Substitutions in a nanobody designed against a bacterial YgiT-type zinc finger protein

The target is a bacterial YgiT-type zinc finger domain-containing protein, or possibly one domain of it: MKCHICGGEVKVATSDMPFKLEANRIVIFKNLPVLQCGQCGEYLIEDPVMARVEEMLDRIDASAELEIVRYAA

The starting binder is a nanobody, numbered sequentially along its chain: QVQLVESGGGSVQAGGSLRLSCAASGSTSDIDFLGWFRQAPGKEREGVAALILLGGLLYYANSVKGRFTVSLDNAKNTVYLQMNSLKPEDTALYYCAADEGYRPGFLDGSGDYYWGQGTQVTVSA

Predicted structure:
């Protein structure tokens, strides 16, 4: 798979990825499946994983300012 | 307050390229989400591409992956959408969106963001 930004090799990886939400809340998804370009370092998220992230965000207590969750497909 | 102004839309034949720009002004220092949406006639608005700045994460819809590139020029507070290999199904009103964080509802276009007024892209066969 090729990076559409720089043409480098894109590889499957995982990352502990922070998402800033409204009201300065932060959710960190541990072991989030991502693609990463080995040349430019860009992280990419694919549709099924982003859809799952949105589902998981719906279940998180809106009163929490910081939450760490493990990604689960 | 954040104001967004899109430009760069127009008409092009299939296979052509366009670059959309979105200039942001106002209170921009807290922005963490920058994205592009589109809405074709008779269809729901959909997320096309996004930058999630805190984690350095990019998103592209499958329909545009490999053809569109989103980028940010911090010095100009301008986000770009480079659109290559355009197809008639890319015809839509394109919106720039911004917010201080990610909002659920990005994928299906239901999120409530700061919006630009939109710029029309028309791709003829």
């Amino acid at each position: 798979m090729k990076c559409h930004i720089c043409g480098g090799e894109v590889k499957v990886a995982t990352s502990d990825m922070p998402f800033k939400l409204e009201a300065n809340r932060i959710v960190i998804f541990k072991n989030l499946p991502v693609l990463q370009c080995g040349q430019c370092g860009e992280y990419l998220i694919e549709d099924p994983v982003m859809a799952r992230v949105e589902e998981m965000l719906d279940r998180i207590d809106a009163s929490a300012e910081l939450e760490i969750v493990r990604y689960a497909a | 307050q954040v104001q967004l102004v899109e430009s760069g839309g127009g008409s092009v034949q299939a296979g052509g390229s366009l670059r959309l720009s979105c200039a942001a002004s106002g209170s921009t220092s807290d922005i963490d989400f920058l994205g592009w949406f589109r809405q074709a006639p008779g269809k729901e608005r959909e997320g096309v591409a996004a930058l999630i700045l805190l984690g350095g994460l990019l998103y592209y819809a499958n329909s545009v992956k490999g053809r569109f590139t989103v980028s940010l020029d911090n010095a100009k507070n301008t986000v770009y959408l480079q659109m290559n290999s355009l197809k008639p199904e890319d015809t839509a009103l394109y919106y720039c969106a911004a917010d201080e964080g990610y909002r659920p509802g990005f994928l299906d276009g239901s999120g409530d963001y700061y919006w630009g007024q939109g710029t029309q892209v028309t791709v003829s066969a």

All structures and changes in binding are computational predictions, and none has been checked by measurement.

The first trial makes L57E in the binder's CDR2, where the leucine rests against target M17, F19, Y43, L44 and I45. Should this substitution be made, recognition of the target is predicted to deteriorate sharply. The variant cannot be placed reliably on the target, probably because a carboxylate is costly to bury in such a hydrophobic patch. The starting design remains the parent sequence, on which trials are built until one improves on it.

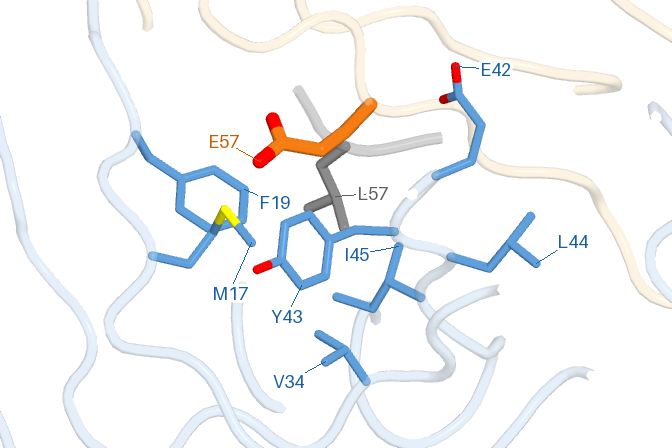
L57E is overlaid on the parent pose, with the old side chain gray, the new one orange and target residues, including M17, F19, Y43 and I45, blue. In every panel, a dashed line is a polar contact in that particular model; the text follows the consensus of the predictions, so the two can differ.

Trial 2 makes D32G in CDR1, removing a side chain that lies against target K20. If the binder undergoes this change, its complex is expected to form about as readily. The glycine has no stable contact with the target, which suggests that the aspartate contributes little despite its complementary charge. The substitution is not kept.

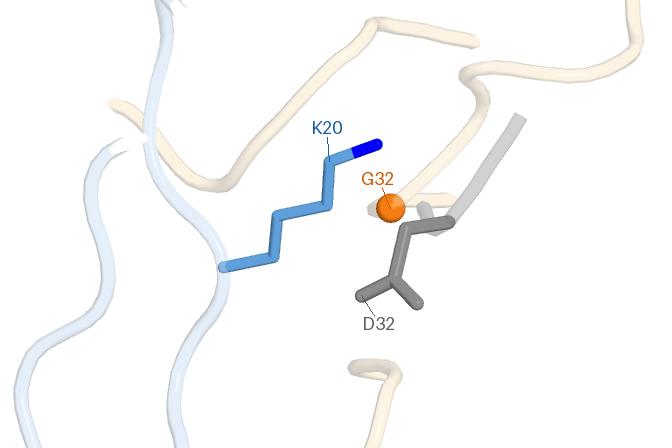
D32G is shown with target K20.

Trial 3 makes L107E in CDR3. The leucine covers M50, A51 and E54 on a target helix, and its backbone hydrogen bonds to E54. When glutamate is introduced, predicted binding is greatly weakened. Those contacts vanish, as do several others, including the backbone bond from binder F106 to target E54. The new carboxylate sits near target D47, so repulsion probably compounds the loss of nonpolar packing. Leucine stays.

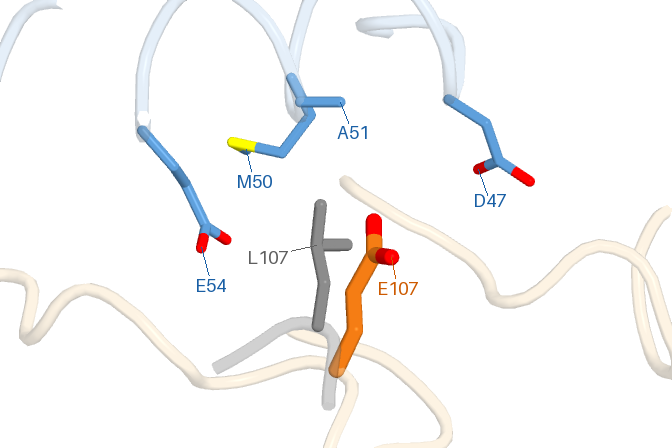
L107E is shown with target D47, M50, A51 and E54.

Trial 4 makes D30Y at a CDR1 position whose backbone hydrogen bonds to target K20. In the event of this substitution, computed affinity stays about level. Tyrosine makes the same bond, consistent with a main-chain contact that depends little on the side chain. The parent sequence is unchanged.

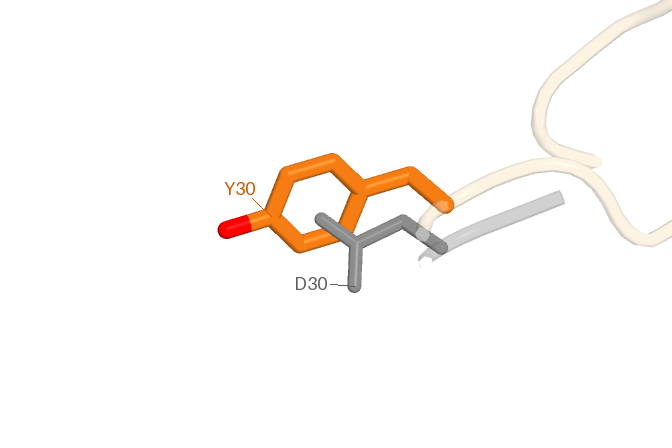
D30Y is shown with no target residue close enough to draw.

Trial 5 makes R103L in CDR3, where the arginine only grazes target E22 and E54. By prediction, the change seems not to matter for binding. Leucine still brushes E54, while binder E100 loses its hydrogen bond to the backbone of target A23. The arginine apparently gains little from the nearby acids, but it is left in place.

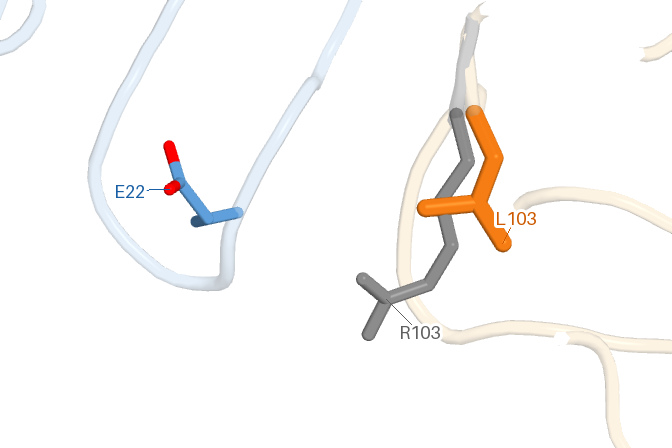
R103L is shown with target E22.

Trial 6 makes G56W in CDR2, at a glycine in marginal contact with target E42 and Y43. Should tryptophan be placed here, recognition is expected to deteriorate. Contact with those residues remains marginal, and binder L54 loses its packing against target P18 and K20. The loop may need the small size or backbone freedom of glycine, which is retained.

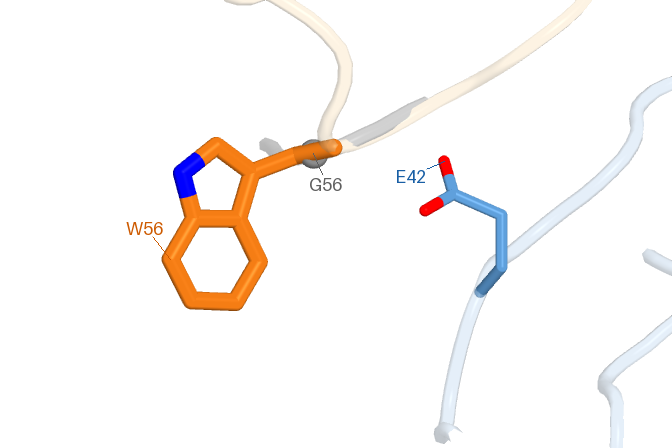
G56W is shown with target E42.

Trial 7 makes G55T at the adjacent binder glycine, which lightly touches target M17, P18 and Y43. With this change, the complex is predicted to form about as readily as before. Threonine settles against M17 and P18, and binder N62 meets target D47, but binder D30 and L54 lose contacts with target K20. The gains and losses plausibly cancel, and the substitution is not adopted.

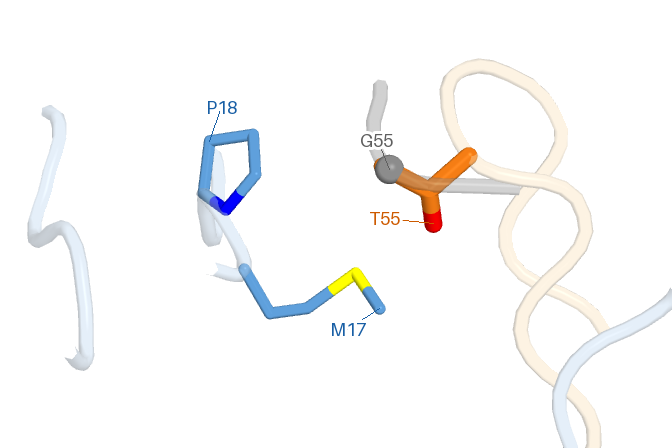
G55T is shown with target M17 and P18.

Trial 8 makes G105S in CDR3, where the glycine backbone hydrogen bonds to target E54. When serine is introduced, modelled binding is improved. Serine itself only skims E54. Elsewhere, the backbone of binder framework residue G66 gains a hydrogen bond to target H4, while binder E100 loses its bond to target A23. These contacts do not clearly explain the gain, although serine may usefully restrict the loop. G105S joins the parent sequence.

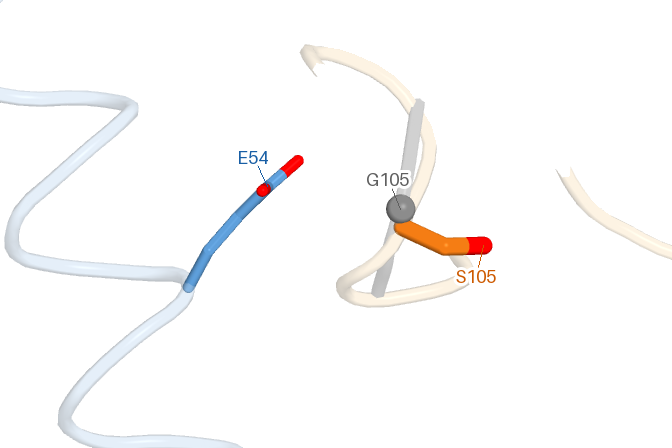
G105S is shown with target E54.

Trial 9 makes D99N at a CDR3 residue with no persistent target contact. In that event, predicted affinity decreases. Asparagine makes no such contact either, and binder P104 no longer rests against target E54. The effect is presumably indirect, perhaps because the aspartate helps to shape CDR3, and the substitution is dropped.

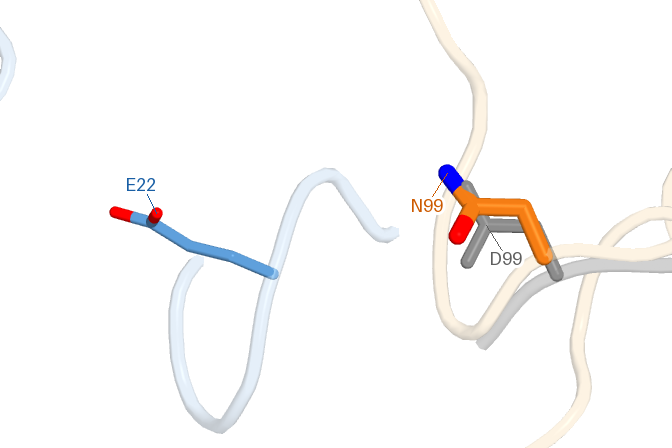
D99N is shown with target E22.

Trial 10 makes S105K, replacing the newly adopted serine at the fringe of target E54. In the prediction, this seems to hurt binding. Lysine reaches target E54 and D58 only glancingly, with no salt bridge, and the contacts of binder G66 with target H4 and binder P104 with target E54 are lost. Together with G105S, this suggests that the loop prefers a small side chain to either a long one or none. Serine is kept.

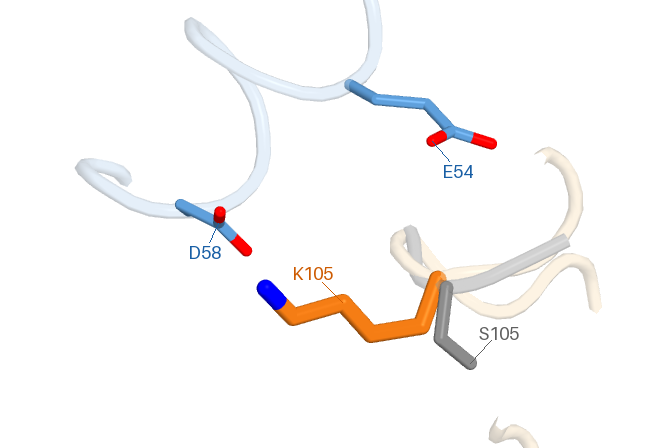
S105K is shown with target E54 and D58.

Trial 11 makes L57R, returning to the binder leucine that lies among target M17, F19, Y43, L44 and I45. Should arginine take its place, recognition is predicted to deteriorate severely. No dependable bound arrangement emerges. Since both charges fare badly here, the patch most likely requires a nonpolar partner, and leucine remains.

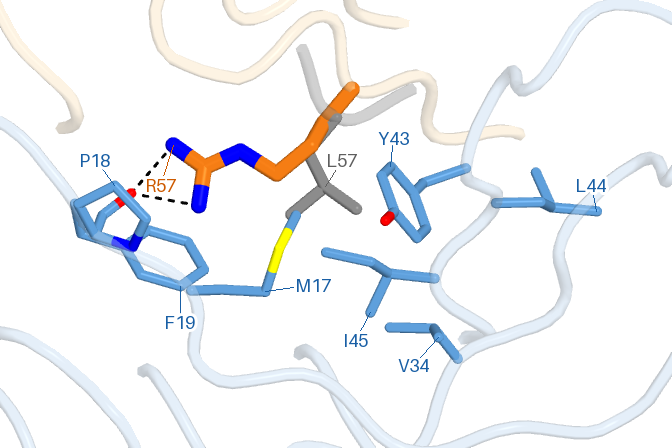
L57R is shown with target residues including M17, F19, Y43, L44 and I45.

Trial 12 makes Y102M in CDR3. The tyrosine contacts target F19, M50, E54 and L57, hydrogen bonds to E54, and pairs its backbone with that of target K20. If the binder undergoes this substitution, the complex is expected to form less readily. Methionine preserves the backbone pairing and the nonpolar contacts but does not engage E54. Binder F106 gains contact with target M50, whereas binder T69, E100 and P104 lose contacts. Hydrophobicity alone appears not to replace a rigid ring bearing a hydroxyl, so tyrosine stays.

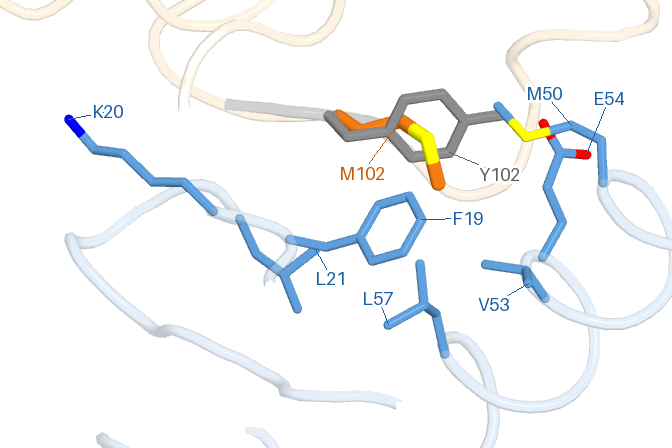
Y102M is shown with target residues including F19, K20, M50, E54 and L57.

Trial 13 makes P104W in CDR3, where the proline sits against target E54 and L57. When tryptophan is introduced, computed binding is much weakened, and the variant has no well-defined position on the target. The large indole may not fit against the helix, and the loop also loses the backbone constraint of proline. The substitution is discarded.

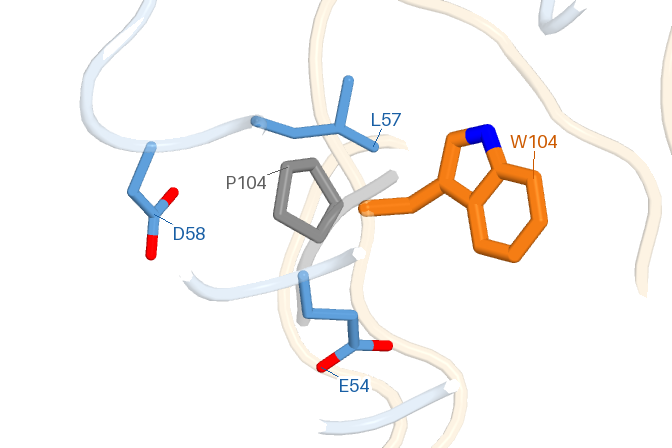
P104W is overlaid on the parent pose beside target E54, L57 and D58.

Trial 14 makes D112F at another CDR3 aspartate that lacks a stable target contact. In the event of this change, affinity is expected to fall steeply. The complex can no longer be modelled with confidence. Direct contacts offer no explanation, but an aromatic ring in place of the charge may alter how CDR3 folds. The parent sequence stands.

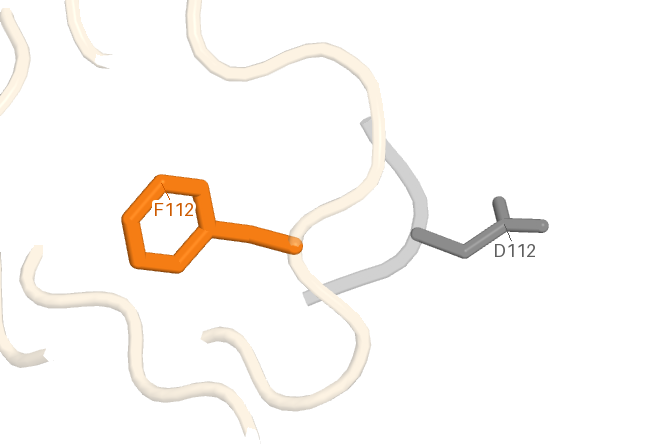
D112F is overlaid on the parent pose, with no target residue near enough to draw.

Trial 15 makes L54F in CDR2, where the leucine of the current parent sequence contacts target P18. As modelled, the substitution seems to hurt binding. Phenylalanine touches target P18, K20 and I26, and binder D32 forms a salt bridge with K20. However, the backbones of binder D30 and E100 lose their hydrogen bonds to K20, and binder T69 leaves target H4. The larger ring may disturb more than it adds, and it is not kept.

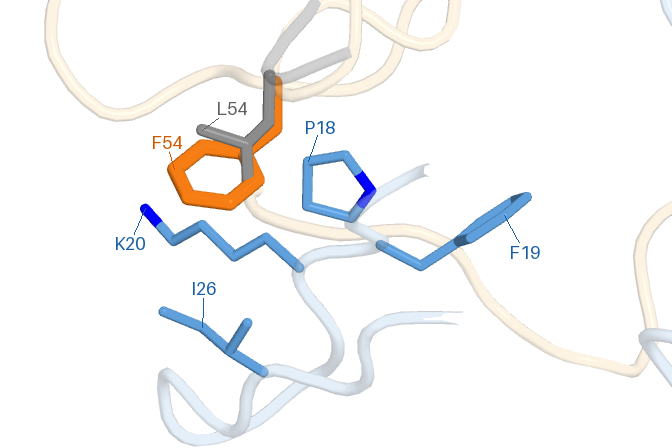
L54F is shown with target P18, F19, K20 and I26.

Trial 16 makes I52L in CDR2, where the isoleucine lies against target F19. Should this substitution be made, recognition is predicted to improve. Leucine keeps the F19 contact, binder L54 regains target I26, and binder E100 recovers both its packing against target E22 and its bond to the A23 backbone. Moving the side-chain branch away from the main chain may let the surrounding loops seat better. I52L is carried forward.

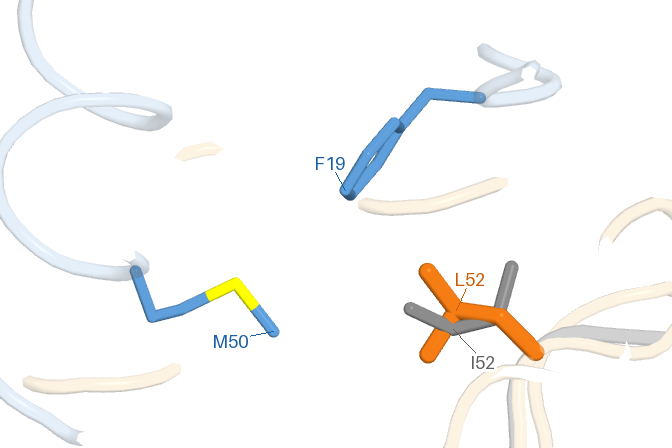
I52L is shown with target F19 and M50.

The best design overall combines I52L and G105S, has a confidently modelled interface, and is predicted to bind far better than the starting nanobody: QVQLVESGGGSVQAGGSLRLSCAASGSTSDIDFLGWFRQAPGKEREGVAALLLLGGLLYYANSVKGRFTVSLDNAKNTVYLQMNSLKPEDTALYYCAADEGYRPSFLDGSGDYYWGQGTQVTVSA

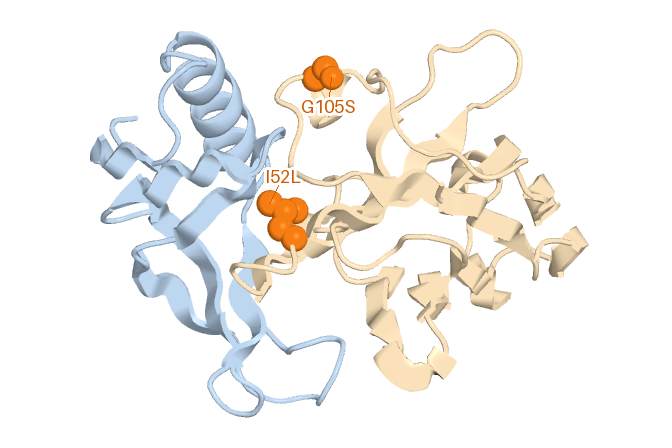
The final complex is shown with the target pale blue, the binder pale orange and the side chains from I52L and G105S as orange spheres.

The predictions favor a binder that covers the target's strands with aliphatic CDR2 side chains. Binder L57 occupies the patch around target M17, F19 and I45, and leucine is preferred to isoleucine at position 52 and to phenylalanine at 54. Alongside, binder L58 pairs its backbone with target Y43 and I45, binder Y59 hydrogen bonds to target D47, and binder K65 forms a salt bridge with target E46, although no trial tests these. Against the target helix bearing M50 and E54, the favored CDR3 has tyrosine at 102 for packing and hydrogen bonding, proline at 104, a small serine at 105 and a nonpolar leucine at 107.

The predictions tolerate the changes tried at binder positions 30, 32, 55 and 103 without rewarding them. They disfavor either charge at binder position 57, an acid at 107, large side chains at 56, 104 and 105, and the replacements tried for D99 and D112, which appear to matter without steadily touching the target. Overall, they favor modest changes that preserve the hydrophobic contacts and the shape of the loops.